Side-chain swaps in a minibinder against a heparinase II/III domain-containing protein

The starting design is a 66-residue minibinder that lays its first strand alongside a strand of its target, a heparinase II/III domain-containing protein from Rhizobiaceae. All structures and binding effects here are computational predictions, not experimental measurements.

Target sequence: GGLESVTASHDGYLSAFGLVHERGIGVLNGGRMIRGRDRLSRTDGSDPEAGDTGVAVARFHIHPAVAIRQNSAREIFLTAPDGEIWLFACQDGELAVEEDIFFADPSGIRASQQLTVTFAIAQQPEIQWTFSRAN

Starting design: MLFLDRFNFSTYIIIAVMDGPTEGVYEVLLFDSKTNDFYLMEIPAEEIDDFTEEEFEKAPKTKLKR

Computed backbone of the complex, before any changes:
Amino acid sequence: GGLESVTASHDGYLSAFGLVHERGIGVLNGGRMIRGRDRLSRTDGSDPEAGDTGVAVARFHIHPAVAIRQNSAREIFLTAPDGEIWLFACQDGELAVEEDIFFADPSGIRASQQLTVTFAIAQQPEIQWTFSRAN
Amino acid sequence: MLFLDRFNFSTYIIIAVMDGPTEGVYEVLLFDSKTNDFYLMEIPAEEIDDFTEEEFEKAPKTKLKR
């Protein structure tokens, strides 16, 4: 499989602290899996300072029509209204399902959720995650 | 019709909207159920709440390589 890279920064923290975020996304497993890689570095490409105590959060906003069930510390199932099931997996950082307002409906009461991967910048400046078709 | 109101548009399924690589830009991860291909589409954060179905259809989408 191959990867397609998109250079990124997020959460404002990166620019304020001289960090650059790179994101690469590839398709694997015969088209049944997306693998993403998020890496933080200094502008010269070196790893962040060992003493950096910051954390970064990769955020994946999920439409409220999609049912979310965290299966383990590392696996979250997404069930779409059309019956398709996707598995989000990440062995790096801390994976969680959190409340979100991104997809809030006009009534203001529809629950919205996001997946988050929180990682300590100095100790783990790179995470890898996947979305796979589960059915 | 607004982008945020829909789970899918035509044959595209919205897997997730991610905080994207460029500050102030979201990346939308799409799966095309007709071709089984994946795409990325970028939306500026200032446009997300008013992003329409028509804008979605016209927006450039980058096909991810297999």

Binder Val17 and Asp19 make backbone hydrogen bonds with target His61 and Arg59, and binder Glu27 forms a salt bridge with target Arg23. Nonpolar side chains from the binder's strands cover target Ile25, Trp86 and Phe131, while binder Leu4, Val17, Tyr26 and Ile48 meet the target loop carrying Phe102 and Phe103. This design is the first lead, and every swap is made in whichever binder currently leads.

What do E27D and L64N do to affinity for the target?

Prediction: They reduce it greatly. In the current lead, Glu27 on the second strand pairs with target Arg23, and loop residue Leu64 rests on target Ile25. The variant cannot be placed reliably. A shorter acid and a lost nonpolar contact could both contribute.

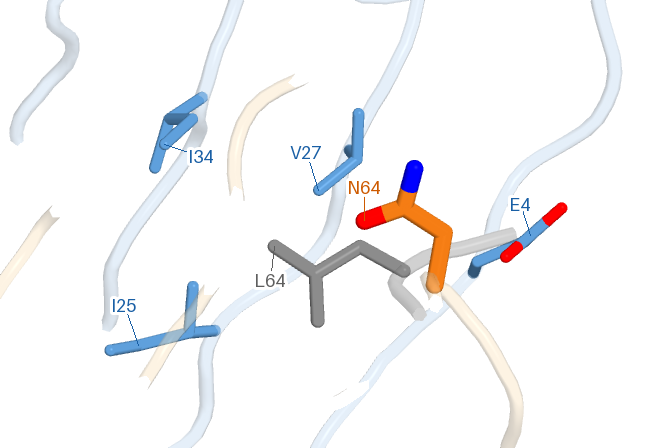
L64N near target Glu4, Ile25, Val27 and Ile34, with the old side chain gray, the new one orange and target residues blue. These views use one predicted model apiece and draw its polar contacts as dashes; the discussion ignores those that don't recur across predictions.

How would you characterise the binding outcome of D19N with T22L?

Prediction: Severely impaired binding. On the binder's first strand, Asn19 keeps the hydrogen bonds of Asp19 and removes a like charge near target Asp11, but no longer packs against target Arg59. Binder loop position 22 has no steady contact either way. Packing around target Phe102 and Phe103 also thins, though neither swap can be singled out.

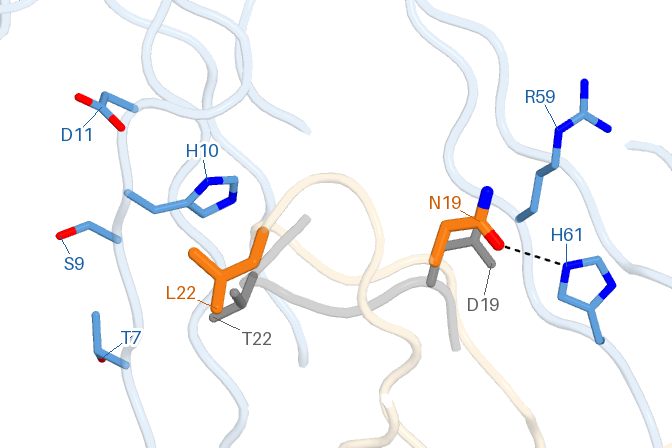
D19N and T22L with target His10, Asp11, Arg59 and His61.

What's the likely effect of V17Y with G20N?

Prediction: Likely a large loss in binding. Binder Tyr17 keeps the backbone bond to target His61 but lies against that residue instead of Phe102 and Phe103, suggesting that the ring is too big for valine's place. In the following binder loop, Asn20 gains a hydrogen bond to target His10, while binder Asp19 loses its backbone bond to target Arg59.

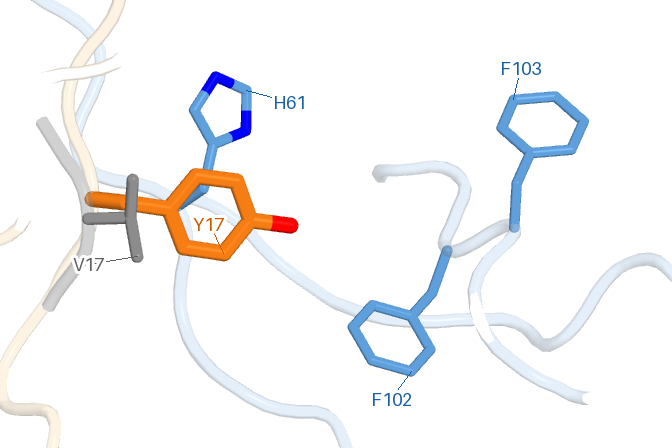
V17Y with target His61, Phe102 and Phe103.

Is the design with E23D and E27R a stronger binder than the current lead, or a weaker one?

Prediction: A much weaker one. The lead's loop residue Glu23 touches target Gly12, and its Glu27 pairs with target Arg23. No dependable bound structure emerges for the variant, but a positive charge facing that arginine plausibly turns attraction into repulsion.

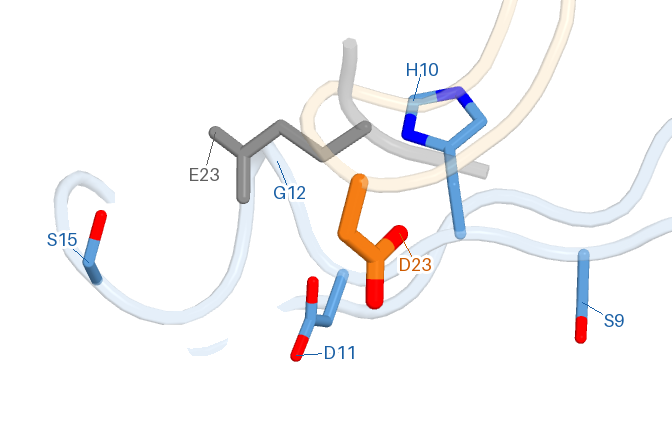
E23D with target His10, Asp11, Gly12 and Ser15.

What happens to affinity with D19E and P21V?

Prediction: It falls sharply. In the lead, Asp19 hydrogen-bonds to target Arg23, Arg59 and His61, and loop residue Pro21 touches target Ala8. The variant's placement is uncertain. The longer acid may fit poorly at the paired strands, but its effect is not isolated.

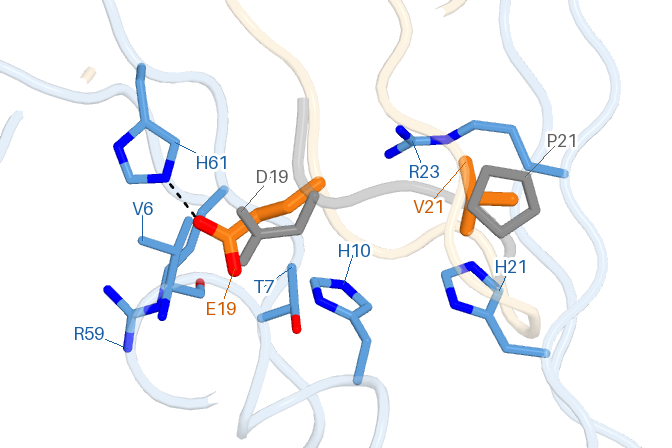
D19E and P21V with target His10, His21, Arg23, Arg59 and His61.

How would you describe binding after V17D and T62K?

Prediction: Greatly impaired, with no reliable docking arrangement. The lead's loop residue Thr62 has no steady target contact, whereas its Val17 sits against target Phe102 and Phe103. Putting a charge in that nonpolar setting seems the likelier cause.

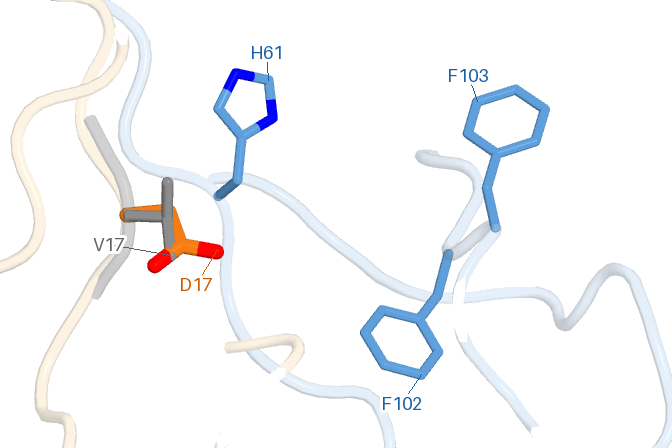
V17D with target His61, Phe102 and Phe103.

What are Y26H and F31I likely to do?

Prediction: Likely weaken binding a great deal. Both swaps shrink aromatic residues on the binder's second strand. His26 loses the tyrosine's contact with target Phe102, and Ile31 keeps target Trp86 but not Arg133. The binder shifts, and its Phe7 leaves target His63 and Val66. The larger rings may help hold it in position.

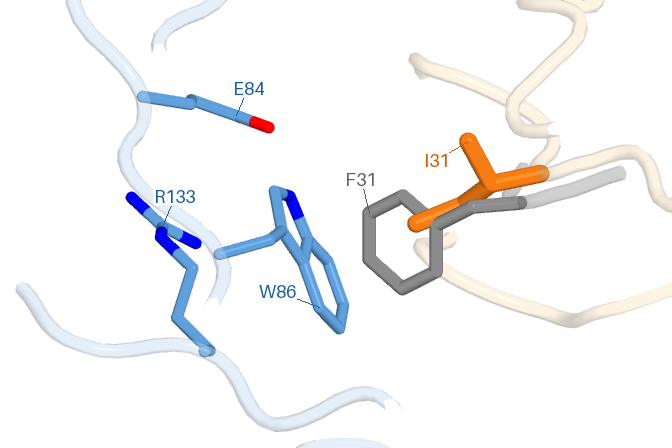
F31I with target Glu84, Trp86 and Arg133.

Which better describes the design with D5N and K63N, stronger than the current lead or weaker?

Prediction: Weaker. Both positions lie in binder loops. Residue 5 only grazes target His63 before and after, and binder residue 63 has no lasting contact in either form. Binder Leu4 loses target Phe103, but the contacts offer little explanation.

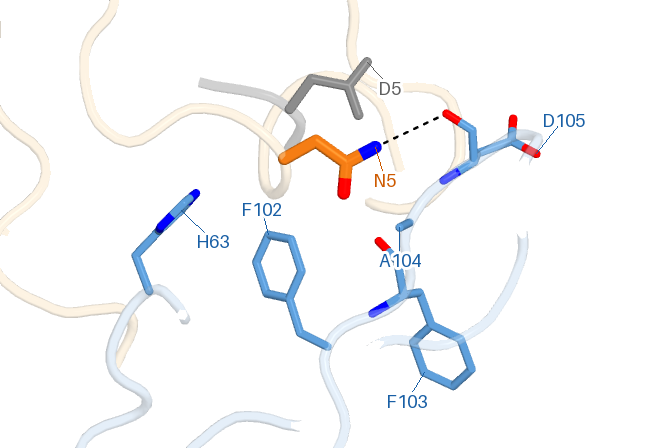
D5N with target His63, Phe102, Phe103 and Asp105.

What do F31W and R66Y do to affinity?

Prediction: They leave it about the same. Binder Trp31 keeps target Trp86 and Arg133 and adds Glu84. At the binder's tail, Tyr66 settles on target Val27, Gly30 and Gly31, a patch that arginine only brushes. Losses elsewhere may offset this: binder Leu4 and Tyr26 release target Phe103 and Phe102 respectively. Neither swap is carried forward.

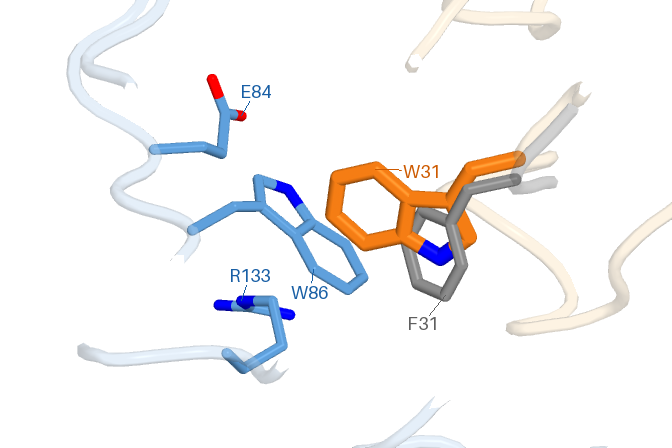
F31W with target Glu84, Trp86 and Arg133.

How would you characterise the binding outcome of F7L with D49H?

Prediction: Improved binding. Binder loop residue Leu7 keeps the phenylalanine's contacts with target His63, Val66 and Pro81, giving up Ala80. On the binder's helix, where Asp49 has no steady partner, His49 lies against target Phe102 and hydrogen-bonds to its backbone. That added hold may explain the gain, though the swaps are not tested apart. This design becomes the current lead.

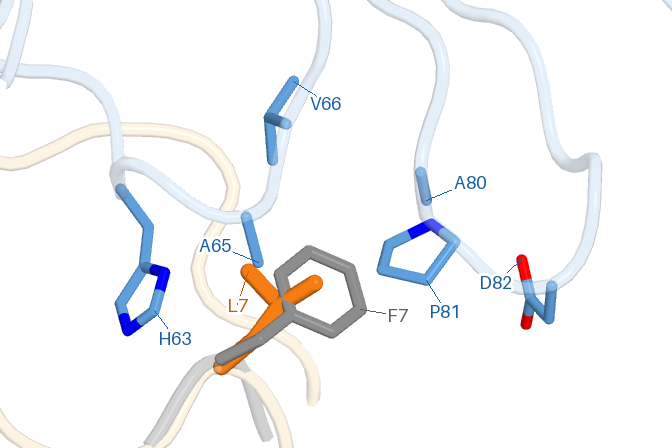
F7L with target His63, Val66, Ala80 and Pro81.

What's the likely effect of L7D with E27D?

Prediction: Likely a large loss in binding. Binder Asp7 abandons target His63, Val66 and Pro81, a largely nonpolar patch ill suited to a charge. The binder shifts, and its Leu4 and Val17 lose target Phe102. Binder Asp27 still pairs with target Arg23, so keeping that salt bridge is not sufficient.

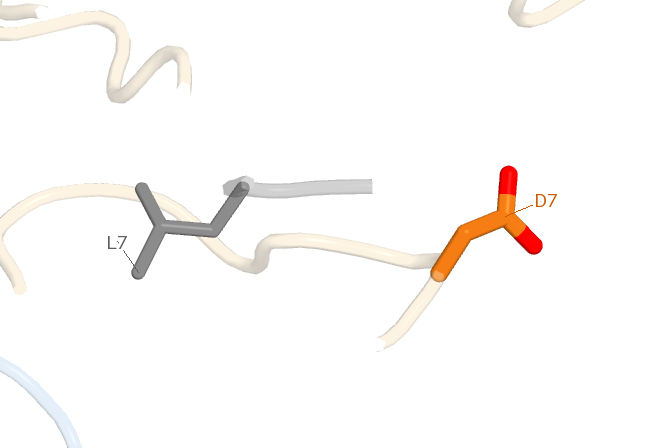
L7D, with the old binder laid onto the new pose and no target residue near enough to draw.

Do G24L and K65A make a stronger binder than the current lead, or a weaker one?

Prediction: A far weaker one, which cannot be confidently positioned. In the lead's loops, Gly24 has no steady target contact and Lys65 only skims target Val27, so contacts do not explain the result. Glycine may permit a turn that leucine strains.

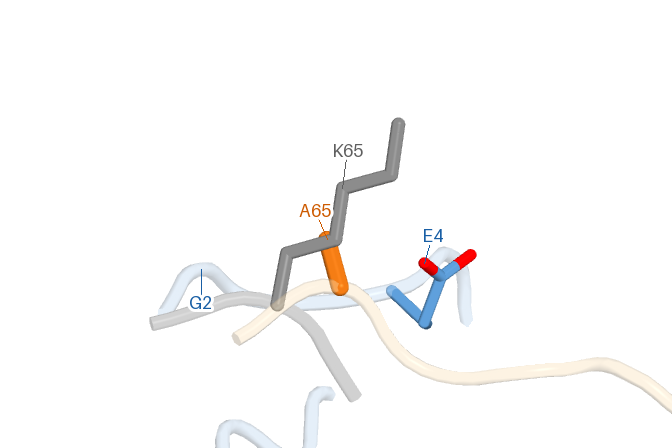
K65A with target Gly2 and Glu4.

How does affinity respond to V17N and E27A?

Prediction: It drops steeply. Binder Asn17 puts a polar amide where valine meets target Phe102 and Phe103, and Ala27 removes the charge that pairs with target Arg23. No trustworthy bound arrangement is found, and either change could be responsible.

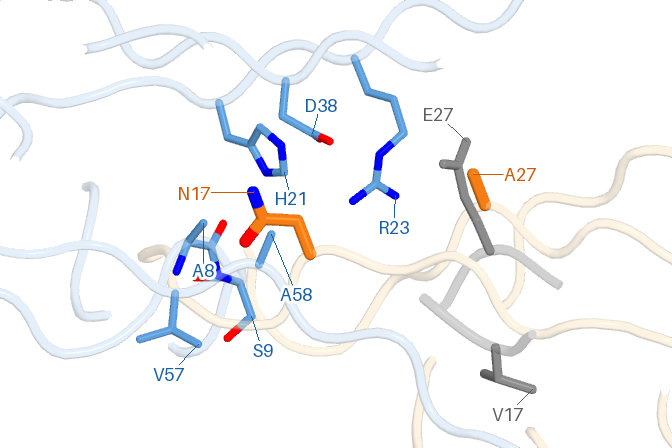
V17N and E27A laid onto the earlier design's pose, with target Ala8, His21, Arg23 and Val57.

What binding outcome follows from L7H and E23Q?

Prediction: Severely impaired binding. Binder His7 keeps target His63 and Pro81 but loses Val66, perhaps because a polar ring suits that patch less than leucine. Binder Gln23 rests on target His10 and Gly12, where the lead's glutamate makes only glancing contact. Meanwhile, binder Leu4 loses target Phe103, and binder Val17 and Tyr26 lose target Phe102.

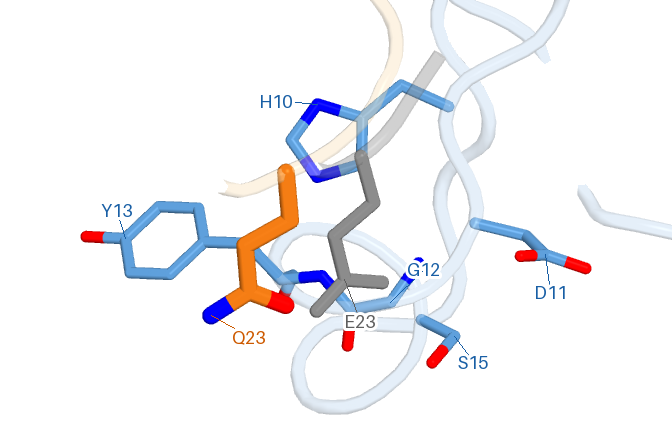
E23Q with target His10, Asp11, Gly12 and Ser15.

What is likely to come of L4H with F31W?

Prediction: Likely a major loss in binding. Binder loop residue Leu4 lies against target Phe102 and Phe103, whereas His4 merely brushes target His63. The binder moves, and its Trp31 holds target Trp86 but not Arg133. Because F31W appears earlier in a design with little net change, L4H is the more probable cause.

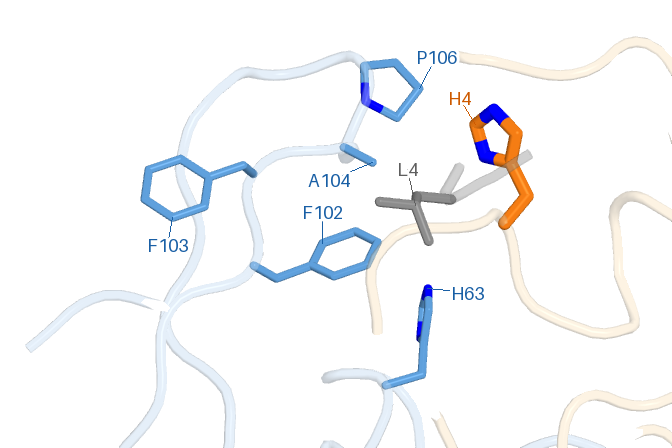
L4H with target His63, Phe102, Phe103 and Ala104.

Is the design with V17L and T22L stronger or weaker than the current lead?

Prediction: Much weaker. Like tyrosine before it, binder Leu17 keeps the backbone bond but rests on target His61 instead of Phe102 and Phe103. Binder Leu22 picks up target His21 and Leu40 as the whole binder shifts. Position 17 may need valine's compact shape, although T22L also appears only in designs predicted to be far weaker.

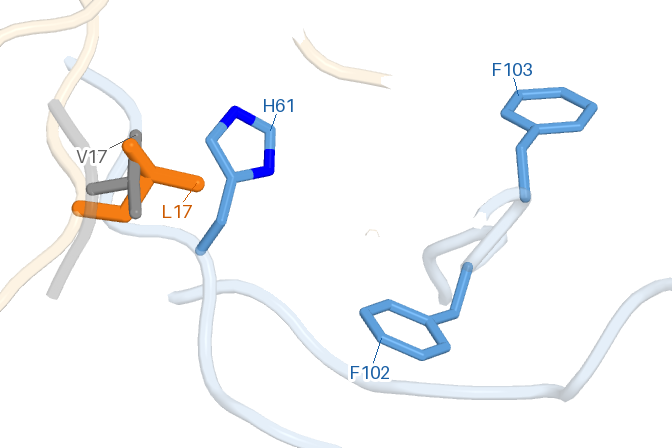
V17L with target His61, Phe102 and Phe103.

What do F9V and P21V do to affinity for the target?

Prediction: They raise it. Binder loop position 9 has no steady contact before or after. The lead's Pro21 touches target His21 and Arg23, and Val21 keeps both while adding Ala8 and His10, suggesting a fuller fit. Binder Leu4 also gains a backbone hydrogen bond to target His63. Neither swap is isolated, and the earlier loss with P21V may reflect its partner D19E or the different lead. Both swaps are carried into the new current lead.

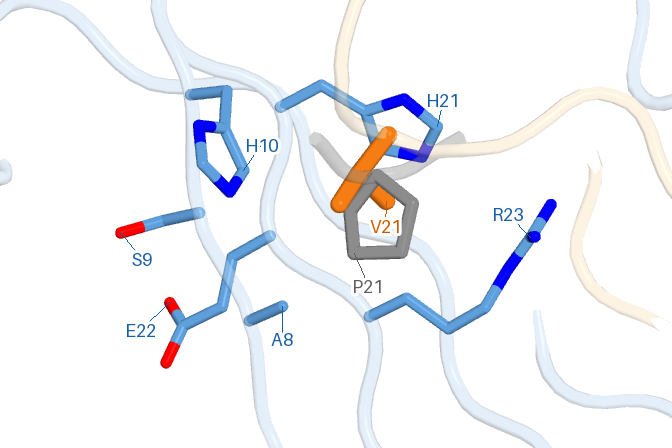
P21V with target Ala8, His10, His21 and Arg23.

How would you characterise binding with R6L and V21T?

Prediction: Impaired. Binder loop position 6 only grazes target His63 either way. Binder Thr21 keeps target His21 and Arg23 but trades Ala8 and His10 for Glu22, and binder Asp19 loses its backbone bond and packing with target Arg59. Threonine is close to valine in shape, so its hydroxyl may be what suits the site less.

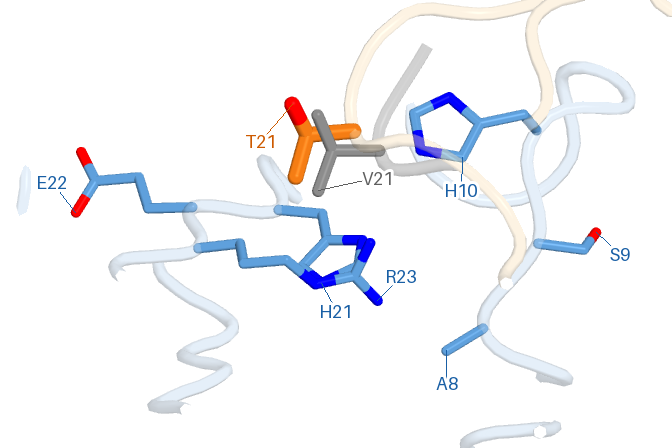
V21T with target Ala8, His10, His21, Glu22 and Arg23.

The best design overall carries F7L, F9V, P21V and D49H. It is predicted to bind far better than the starting design, with a confidently modelled interface.

Final design: MLFLDRLNVSTYIIIAVMDGVTEGVYEVLLFDSKTNDFYLMEIPAEEIHDFTEEEFEKAPKTKLKR

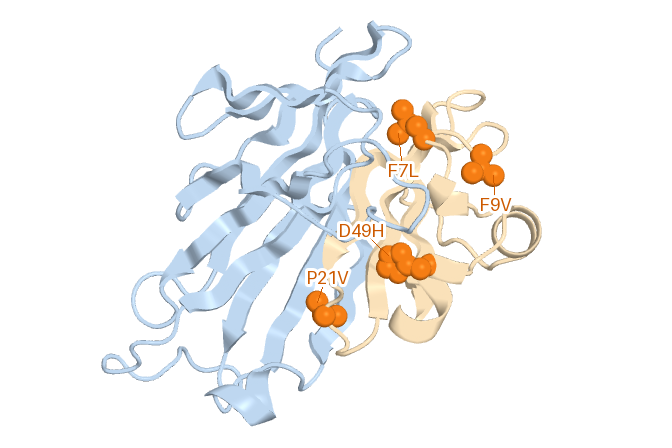
The whole final complex, with the target pale blue, the binder pale orange and side chains that differ from the start as orange spheres.

The predictions favor a binder whose first strand pairs with target Arg59 and His61, with compact valine at binder position 17 and aspartate at 19. Around target Phe102 and Phe103 they favor a snug, mostly nonpolar cluster of binder Leu4, Val17, Tyr26 and Ile48, joined by His49 with its hydrogen bond. They also favor leucine at binder position 7 against target Val66 and Pro81, valine at 21 against target Ala8 and His10, and glutamate at 27 opposite target Arg23. Binder Ile15, Leu29, Phe38 and an aromatic residue at 31 cover the target surface around Trp86 and Phe131.

Since the swaps come in pairs, advice on single positions remains an inference. With that caution, the predictions argue against polar or charged side chains at binder positions 4, 7, 17 and 21, anything bulkier than valine at 17, replacing Asp19 or Gly24, and shortening, removing or reversing the acid at 27.